# Antibody edits at a charged site on a glutaredoxin domain

A surface crowded with both positive and negative side chains poses a chemical problem: a binder must repay the cost of stripping water from them, and a charge that attracts one residue may repel its neighbor. The site here, on a glutaredoxin domain-containing protein from Flavobacteriales, spreads such charges across a strand, a loop and a helix.

Target sequence: MKHIPKIKLYGTKTCHKTNYYKTFLDEKKLPYQFLDVLENENHADELRNLYTNKKLNFPTIIIGNKKLRNPREAELHKWFEKLIHS

Starting antibody Fv: VH: QVQLVQSGAEVKKPGSSVKVSCKASGGIFSDYEWSWVRQAPGQGLEYLGYIVLKYGILRYNQKFKGRVTITADKSTSTAYMELSSLRSEDTAVYYCARSRNDDEYIEPAAYWGQGTMVTVSS VL: DVVMTQSPLSLPVTLGQPASISCRSSQSLDAQDDPDPLYWFQQRPGQSPRRLIYKVSNRDSGVPDRFSGSGSGTDFTLKISRVEAEDVGVYYCMQGFADPDTFGQGTKLEIK

Computed backbone of the complex, before any changes:
């Protein structure tokens, strides 16, 4: 059975790029935790604490140990191919 | 080496459309970001959008929403950009550019075509 | 859109002297675990643009080591340690962080 790393997506419901990433994950049937950083201050604080600059930049996606802060869409595909299909 | 050869210069009337082609050599065509950038006379660079065939990705600069169509033909290794409802301010050199794919990253606009001058005049 | 602001817009330089071009973004490009998606291009007179630097500080193949990039977040710099005659042209920064990709307005480097 293929091991699928834990996936977290930080973003907002109204962000176009966040919604693209949600659709991408849903279409691939990949389980993930969506953390809305505008509706939940605990999620916003969690995102700030991922990085030393404490900035609230989204969308941010975590794939196991790899953190991608606002990746290009093709880079997202490449990282998922590397981390999920291998 | 990678070569991007674009179609020739065009003179167009306002309200018409133009379709610029970009034929590529080398590499696997479907994996790259194929970007379109324009430069009005004496002005800077302006991004229009890009396509990645492998992942079905197609993105446009919202400034050109509804006027720009980017397509590609894998069998001929050719990317296309069509701009409709032309205005005089669309007079520019139109460039295609290809990314370079590193191990895990896609780095945009690594290679550039020679440019295609599009003149819109009445 | 992310606005990229270059300074100076015109840069006359004596051959063999250093040159420095500033690029500032209207929002942070900080990708922290990955390099910031900030790129530098050179356009020589009458030519297509050429990428010099990708992800802030990485020189593309064939780019002389007198070119270097640095910076993070909102502030980025392209340096030429010793300007040569072939360096004449317009230099652009570009951000690849937010859609759409956007360029600075350009810095025209001239030999004085």
């Amino acid at each position: 059975m293929k091991h699928i790393p834990k996936i977290k997506l930080y973003g907002t419901k109204t962000c176009h790029k966040t919604n693209y990433y949600k659709t991408f994950l849903d279409e691939k049937k990949l389980p993930y935790q969506f953390l809305d950083v505008l509706e939940n201050e605990n999620h916003a604080d969690e995102l700030r604490n991922l990085y030393t600059n404490k900035k609230l930049n989204f969308p941010t996606i975590i794939i196991g140990n790899k953190k991608l802060r606002n990746p290009r869409e093709a880079e997202l595909h490449k990282w998922f191919e590397k981390l999920i299909h291998s | 080496q990678v070569q991007l050869v674009q179609s020739g210069a065009e003179v167009k009337k306002p309200g018409s459309s133009v379709k610029v082609s970009c034929k590529a050599s080398g590499g696997i065509f479907s994996d790259y970001e194929w970007s379109w950038v324009r430069q009005a006379p004496g002005q800077g660079l302006e991004y229009l959008g890009y396509i990645v065939l492998k992942y079905g990705i197609l993105r446009y600069n919202q400034k050109f929403k509804g006027r720009v169509t980017i397509t590609a033909d894998k069998s001929t290794s050719t990317a296309y950009m069509e701009l409709s409802s032309l205005r005089s301010e669309d007079t520019a050199v139109y460039y295609c550019a290809r990314s370079r794919n590193d191990d895990e990253y896609i780095e945009p606009a690594a290679y550039w075509g020679q440019g295609t001058m599009v003149t819109v005049s009445s | 859109d992310v606005v990229m602001t270059q300074s100076p817009l015109s840069l006359p330089v004596t051959l063999g002297q250093p040159a420095s071009i500033s690029c500032r973004s209207s929002q942070s490009l900080d990708a922290q675990d990955d390099p910031d998606p900030l790129y530098w291009f050179q356009q020589r007179p009458g030519q297509s643009p050429r990428r010099l630097i990708y992800k802030v500080s990485n020189r593309d193949s064939g780019v002389p080591d007198r070119f270097s990039g640095s910076g993070s977040g909102t502030d980025f710099t392209l340096k030429i340690s010793r300007v040569e005659a072939e360096d004449v042209g317009v230099y652009y920064c570009m951000q690849g962080f937010a859609d759409p990709d956007t360029f600075g307005q350009g810095t025209k480097l001239e030999i004085k």

Numbering is sequential along each chain shown. Every structure and binding outcome here comes from a computational prediction, and none from measurement. Each mutant is built on and compared with the parent sequence, meaning the best design up to that point.

## 1. Heavy-chain Asp103→Gln

What follows when this CDR-H3 acid becomes a longer, neutral amide?

Prediction: The modelled interaction gets stronger. Both side chains only graze target Lys78, so the contacts do not explain the gain. Gln103 joins the parent sequence.

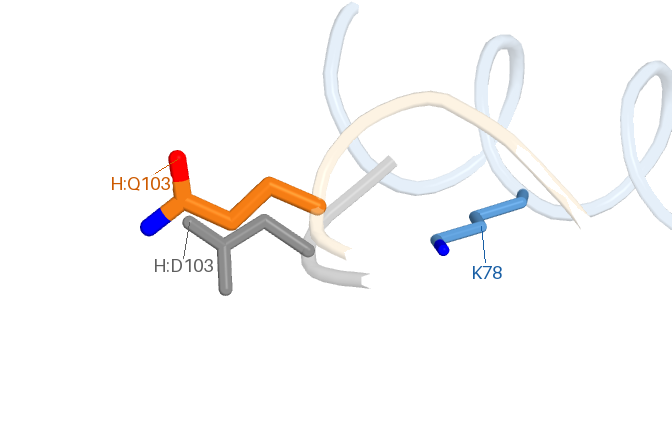
Heavy-chain Asp103→Gln beside target Lys78, with the old side chain in gray, the new one in orange and the target in blue. The close-ups each come from a single predicted structure, whose polar contacts are dashed; the text counts only contacts that most of the models share.

## 2. Heavy-chain Tyr55→Leu + light-chain Asp101→Asn

How does the design respond to losing a ring in CDR-H2 and a charge in CDR-L3?

Prediction: The modelled interaction becomes far weaker, and neither edit is kept. Heavy-chain Tyr55 normally lies against target Ala74, His77 and Glu81, hydrogen-bonding to the last, while light-chain Asp101 forms a salt bridge with target Arg72. The mutant cannot be placed reliably on the target, and either edit or both could be responsible.

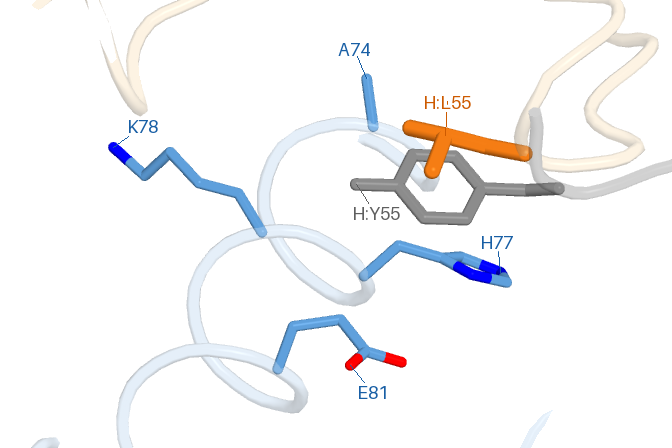
Heavy-chain Tyr55→Leu with target Ala74, His77, Lys78 and Glu81.

## 3. Heavy-chain Pro108→Glu

What does an acid do in place of this CDR-H3 proline?

Prediction: It makes the modelled interaction far weaker, so proline stays. Pro108 rests against target Arg72. Glutamate could in principle pair with that arginine, but no dependable pose emerges. The proline ring may supply both a packing surface and a restraint on the loop's shape.

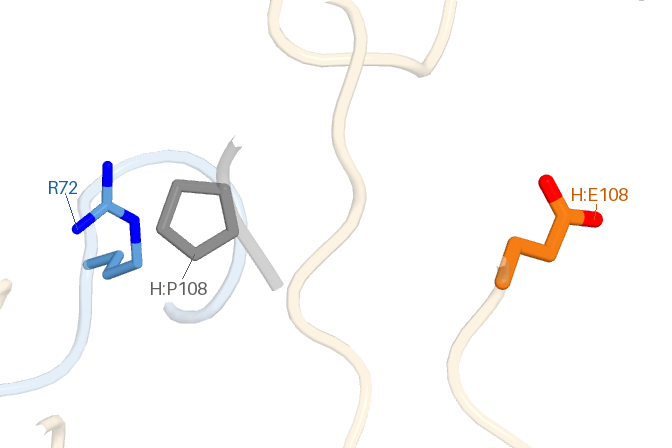
Heavy-chain Pro108→Glu near target Arg72, with the mutant laid onto the earlier design's pose.

## 4. Heavy-chain Glu33→Trp

What happens when a large aromatic replaces this CDR-H1 acid?

Prediction: A far weaker modelled interaction results, and the edit is dropped. Glu33 makes a salt bridge with target Arg72, whereas the mutant's placement is uncertain. Tryptophan cannot balance the arginine's charge, and its bulk may also crowd the site.

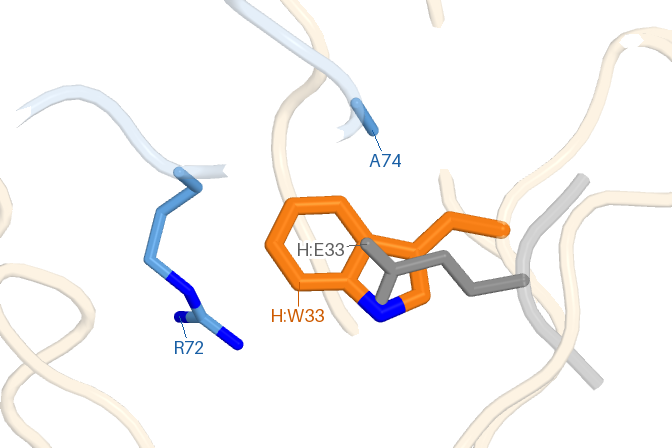
Heavy-chain Glu33→Trp with target Arg72 and Ala74.

## 5. Heavy-chain Ile106→Arg

How does a positive charge fare at this hydrophobic CDR-H3 position?

Prediction: The modelled interaction is much weaker, and isoleucine remains. Ile106 sits against target Ala74 and Glu75 and makes a backbone hydrogen bond to the latter. The mutant gives no trustworthy pose, but a compact nonpolar group plausibly fits this end of the helix better than a long, charged one.

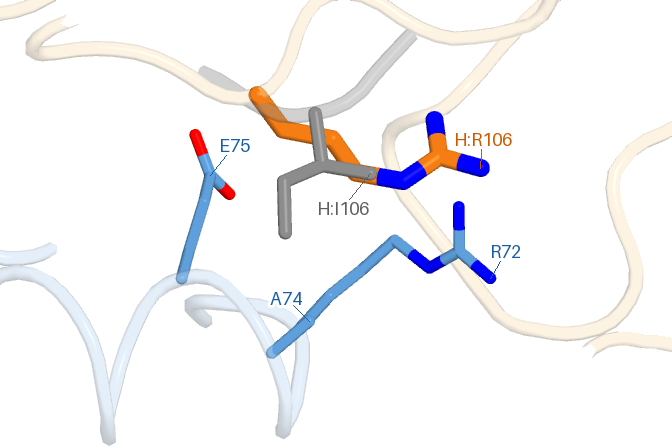
Heavy-chain Ile106→Arg with target Arg72, Ala74 and Glu75.

## 6. Heavy-chain Glu104→Val + heavy-chain Glu107→Thr

What comes of exchanging two CDR-H3 acids for small, branched residues?

Prediction: The modelled interaction strengthens, and both edits enter the parent sequence. Glu104's packing and backbone hydrogen bond with target Trp79 give way to a glancing contact between Val104 and target Lys78. Thr107 brushes target Glu75, where Glu107 has no steady partner.

Elsewhere, heavy-chain Glu33 and Tyr50 gain packing on target Ala74 and Arg72 respectively, while heavy-chain Ile106 loses packing on target Glu75. The benefit may come from a reseated interface, and neither edit can be credited alone.

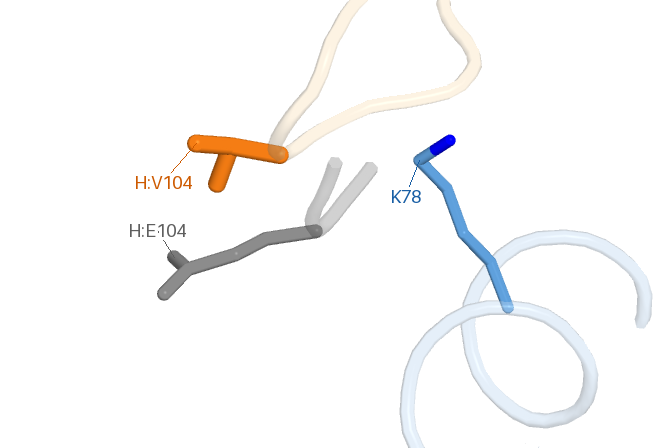
Heavy-chain Glu104→Val near target Lys78, with the old binder laid onto the new pose.

## 7. Heavy-chain Tyr55→Leu + heavy-chain Arg59→Asn

What is the effect of shortening two CDR-H2 side chains?

Prediction: Together they weaken the modelled interaction and are discarded. Leu55 still meets target His77 but lacks tyrosine's contacts with target Ala74 and Glu81. Asn59 hardly reaches target Glu73, giving up arginine's salt bridge there and its packing on target Tyr20. Heavy-chain Lys54 also loses its salt bridge to target Glu81. Both edits may loosen the hold on the helix.

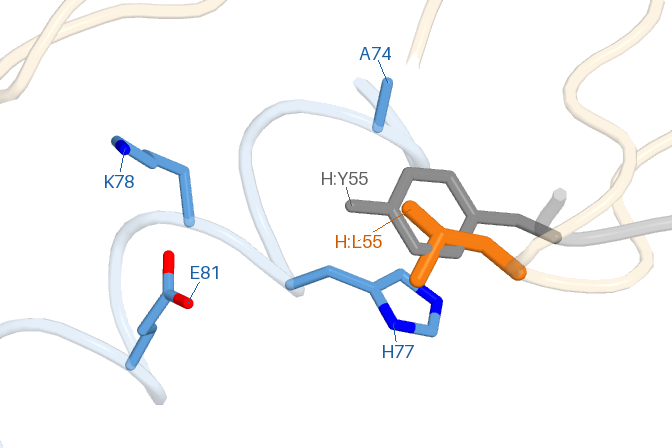
Heavy-chain Tyr55→Leu beside target Ala74, His77, Lys78 and Glu81.

## 8. Heavy-chain Gln103→Asp

What does restoring the starting aspartate do in the edited CDR-H3?

Prediction: The modelled interaction stays about the same, so Gln103 is retained. Glutamine only skims target Lys78 and Lys82. Aspartate forms a salt bridge with that Lys82, and heavy-chain Val104 gains contact with target Trp79, without net benefit. Glutamine's advantage in mutant 1 therefore seems to depend on the surrounding sequence.

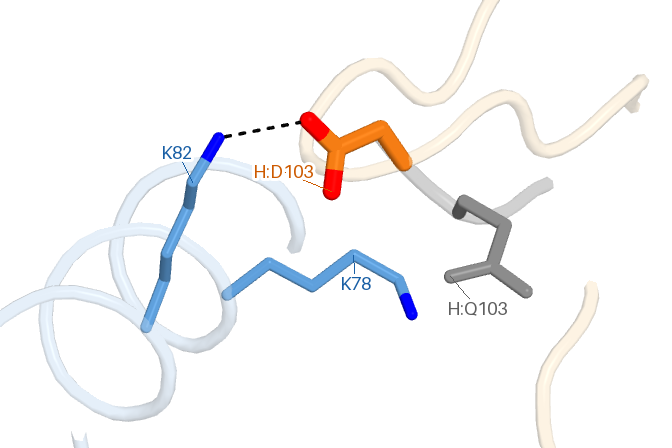
Heavy-chain Gln103→Asp with target Lys78 and Lys82.

## 9. Heavy-chain Arg59→Trp

How does tryptophan compare with arginine at this CDR-H2 position?

Prediction: The modelled interaction gets weaker, and arginine is kept. Trp59 finds no lasting contact to replace the salt bridge to target Glu73 or the packing on target Tyr20. Heavy-chain Glu33 and Tyr55 also lose touch with target Ala74. This suggests that a long, positive side chain suits the position better than aromatic bulk.

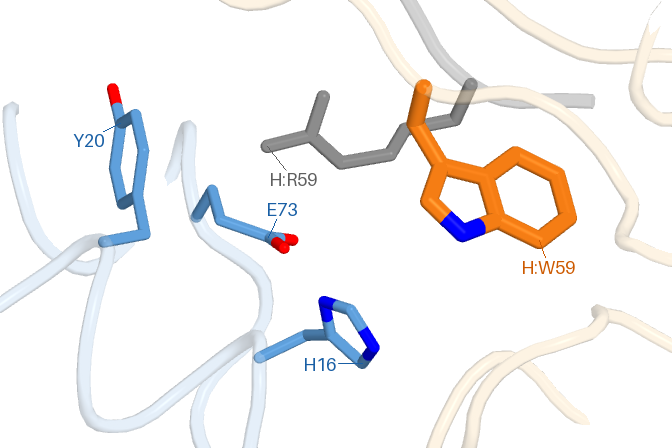
Heavy-chain Arg59→Trp with target His16, Tyr20 and Glu73.

## 10. Light-chain Ala31→Gln

What changes when this small CDR-L1 residue becomes a long amide?

Prediction: The modelled interaction holds roughly level. Both residues make a backbone-to-backbone hydrogen bond with target Arg69. Glutamine adds a bond to the backbone of target Asn70, perhaps merely replacing one with water. The parent sequence keeps alanine.

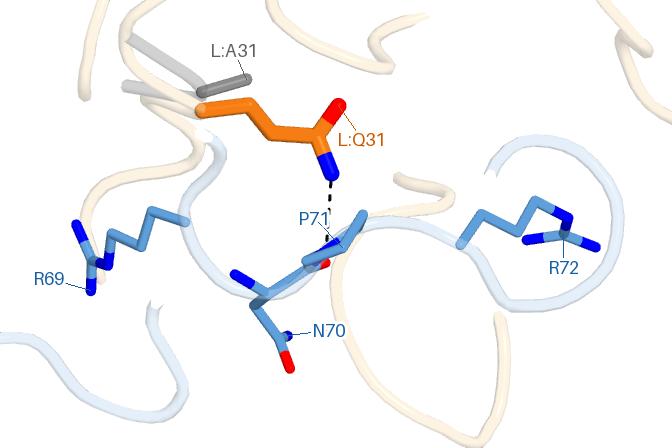
Light-chain Ala31→Gln with target Arg69, Asn70, Pro71 and Arg72.

## 11. Light-chain Asp33→Lys

What does reversing this CDR-L1 charge do?

Prediction: It leaves the modelled interaction far weaker and is not adopted. Asp33 lies against target Lys67 and bonds to its backbone through both main chain and side chain. Lys33 has only a backbone hydrogen bond to target Lys66, and light-chain Asp34 loses its packing on target Leu68. Repulsion from this lysine-rich strand is a likely cause.

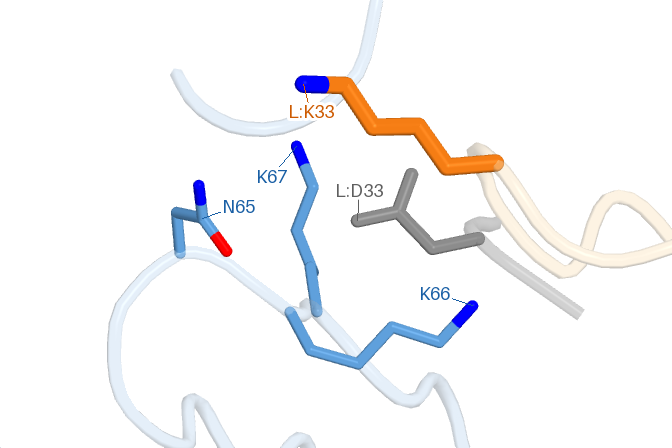
Light-chain Asp33→Lys with target Asn65, Lys66 and Lys67.

## 12. Light-chain Asp33→Trp + light-chain Gly96→Asp

How do an aromatic in CDR-L1 and an acid in CDR-L3 fare together?

Prediction: The modelled interaction is essentially unchanged, and neither edit carries forward. Trp33 trades aspartate's hydrogen bonds for broad packing on target Leu50, Tyr51, Thr60, Lys67, Leu68 and Arg69. Asp96 replaces glycine's backbone bond to target Arg72 with packing and a salt bridge. Meanwhile, the heavy chain gains contacts with target His77 and Trp79 but loses some with target Ala74 and Glu75, so gains and losses may cancel.

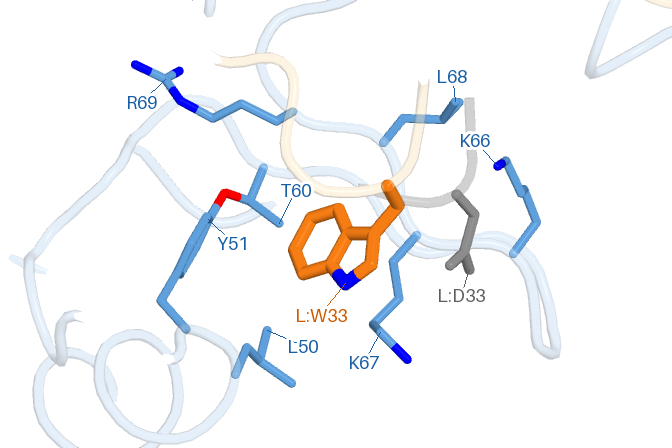
Light-chain Asp33→Trp with target Leu50, Tyr51, Thr60 and Lys66 through Arg69.

## 13. Light-chain Ala98→Glu

What follows when this CDR-L3 alanine becomes an acid?

Prediction: A stronger modelled interaction brings Glu98 into the parent sequence. Alanine scarcely reaches target Asn70, whereas glutamate hydrogen-bonds to it, which probably accounts for the gain. Packing on target Arg72 also passes from heavy-chain Tyr50 to heavy-chain Glu33.

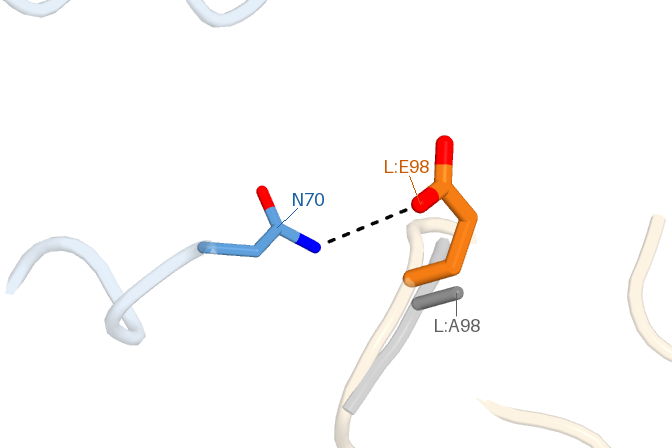
Light-chain Ala98→Glu with target Asn70.

## 14. Light-chain Asp99→Trp

What happens if the neighboring CDR-L3 acid becomes aromatic?

Prediction: Little changes in the strength of the modelled interaction, and Asp99 stays. The edit removes a negative charge close to target Glu73, but tryptophan finds no steady partner. Light-chain Asp30 gains packing on target Tyr51 as heavy-chain Glu33 loses it on target Arg72. Any relief from repulsion appears small or offset.

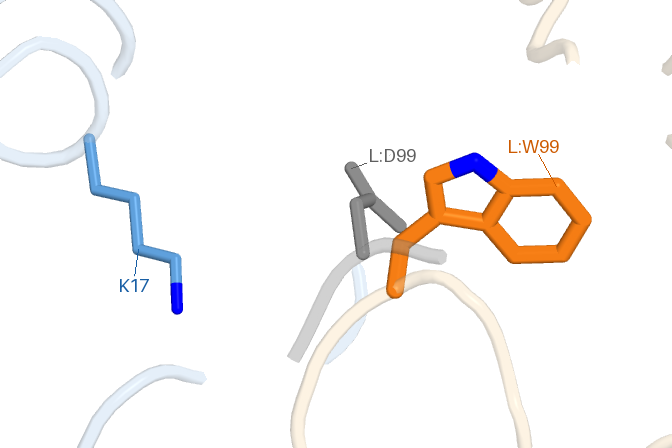
Light-chain Asp99→Trp with target Lys17.

## 15. Light-chain Ala31→Asn

How does a shorter amide than glutamine behave at this CDR-L1 position?

Prediction: The modelled interaction weakens, so alanine remains. Asn31 leans on target Arg69 but loses the backbone pairing that alanine and glutamine both make. Heavy-chain contacts around target Arg72 and the helix also rearrange. Since the larger glutamine is tolerated, asparagine's backbone preferences are a likelier cause than its size.

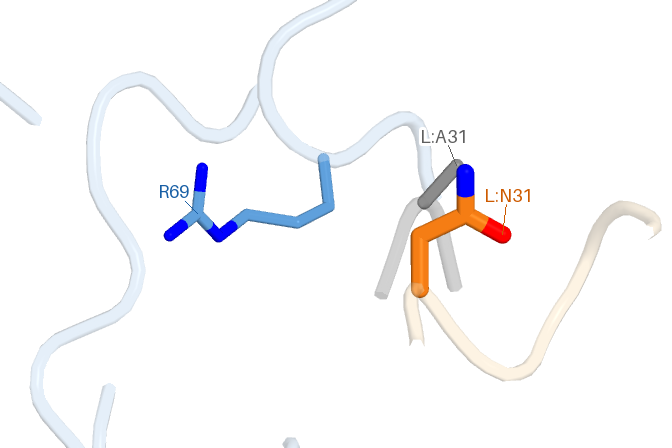
Light-chain Ala31→Asn with target Arg69.

## 16. Heavy-chain Ile57→Phe

What comes of enlarging this hydrophobic CDR-H2 residue?

Prediction: The modelled interaction turns far weaker, and the edit is set aside. Ile57 covers target Glu73 and Ala74. Phenylalanine keeps the first contact but exchanges the second for target Tyr20 and His77. Heavy-chain Tyr55 and Tyr105 lose packing on target Glu81 and Glu75 respectively, suggesting that the ring shifts how the antibody sits on the helix.

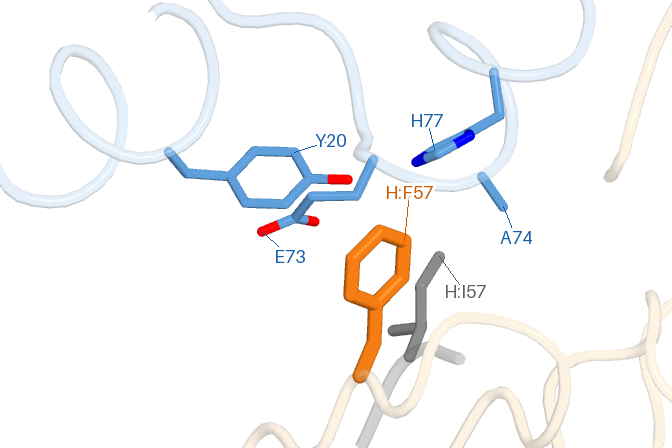
Heavy-chain Ile57→Phe with target Tyr20, Glu73, Ala74 and His77.

## 17. Heavy-chain Tyr105→Thr

What if this CDR-H3 residue keeps a hydroxyl but loses its ring?

Prediction: The result is a weaker modelled interaction, and tyrosine is retained. Tyr105 rests on target Glu75, which threonine only grazes. Despite new heavy-chain contacts elsewhere, light-chain Lys55 loses its salt bridge to that glutamate, and backbone bonds to target Arg69 and Lys78 disappear. The ring may help hold neighboring loops in place.

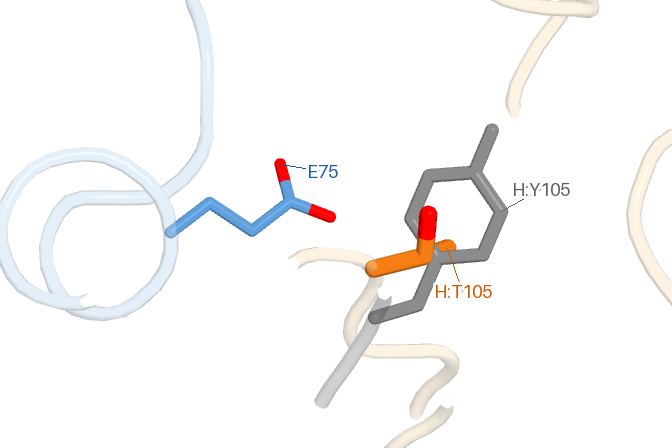
Heavy-chain Tyr105→Thr with target Glu75.

## 18. Light-chain Gly96→Asp

How does this CDR-L3 edit fare on its own?

Prediction: The modelled interaction gets weaker, and glycine stays. Aspartate preserves the backbone hydrogen bond to target Arg72 and adds packing and a salt bridge. However, heavy-chain Pro108 loses contact with that arginine as heavy-chain Tyr50 gains it. Another acid may disturb an arginine that is already well paired. The level outcome of mutant 12 could reflect its second edit or its different parent sequence.

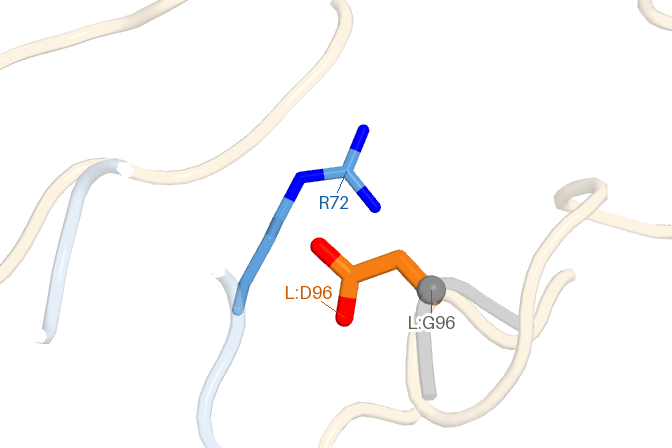
Light-chain Gly96→Asp with target Arg72.

## What this target wants from a binder

Mutant 13 ranks best in the series, with a far stronger modelled interaction than the start, although its predicted interface is only moderately confident. It carries heavy-chain Asp103→Gln + Glu104→Val + Glu107→Thr and light-chain Ala98→Glu.

Final sequence: VH: QVQLVQSGAEVKKPGSSVKVSCKASGGIFSDYEWSWVRQAPGQGLEYLGYIVLKYGILRYNQKFKGRVTITADKSTSTAYMELSSLRSEDTAVYYCARSRNDQVYITPAAYWGQGTMVTVSS VL: DVVMTQSPLSLPVTLGQPASISCRSSQSLDAQDDPDPLYWFQQRPGQSPRRLIYKVSNRDSGVPDRFSGSGSGTDFTLKISRVEAEDVGVYYCMQGFEDPDTFGQGTKLEIK

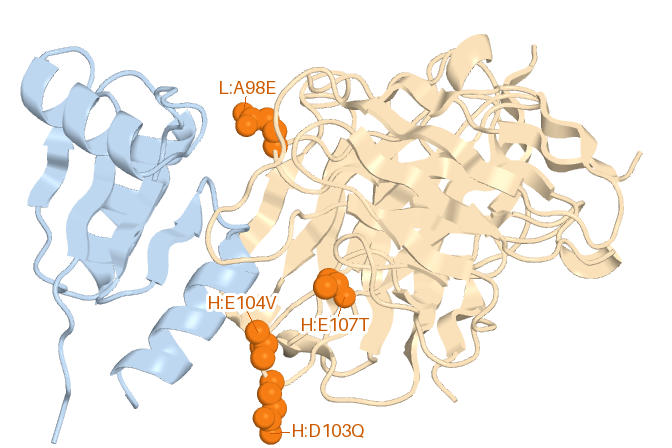
The whole final complex, with the target in pale blue, the binder in pale orange and side chains that differ from the start as orange spheres.

At the target loop, the predictions favor surrounding Arg72 with acids at heavy-chain 33 and light-chain 101, proline at heavy-chain 108 and glycine at light-chain 96, though light-chain 101 is never edited alone. Beside them, light-chain Phe97 lies against target Arg69 and Asn70, and a hydrogen-bonding glutamate is preferred to alanine at light-chain 98.

Along the target helix, they favor isoleucines at heavy-chain 57 and 106, tyrosine at heavy-chain 105 and probably 55, and heavy-chain Arg59 opposite target Glu73. Small neutral residues at heavy-chain 104 and 107 are favored as a pair. Along the target strand, they favor preserving the backbone bonds from light-chain Ala31 and Asp33, although tryptophan at the latter position is tolerated in one combination.

The predictions argue against positive charge at light-chain 33 or heavy-chain 106, aromatic bulk at heavy-chain 33, 57 or 59, asparagine at light-chain 31, and an acid introduced alone at heavy-chain 108 or light-chain 96. On this surface, an added contact is no assurance of a stronger modelled interaction, especially when it displaces existing ones.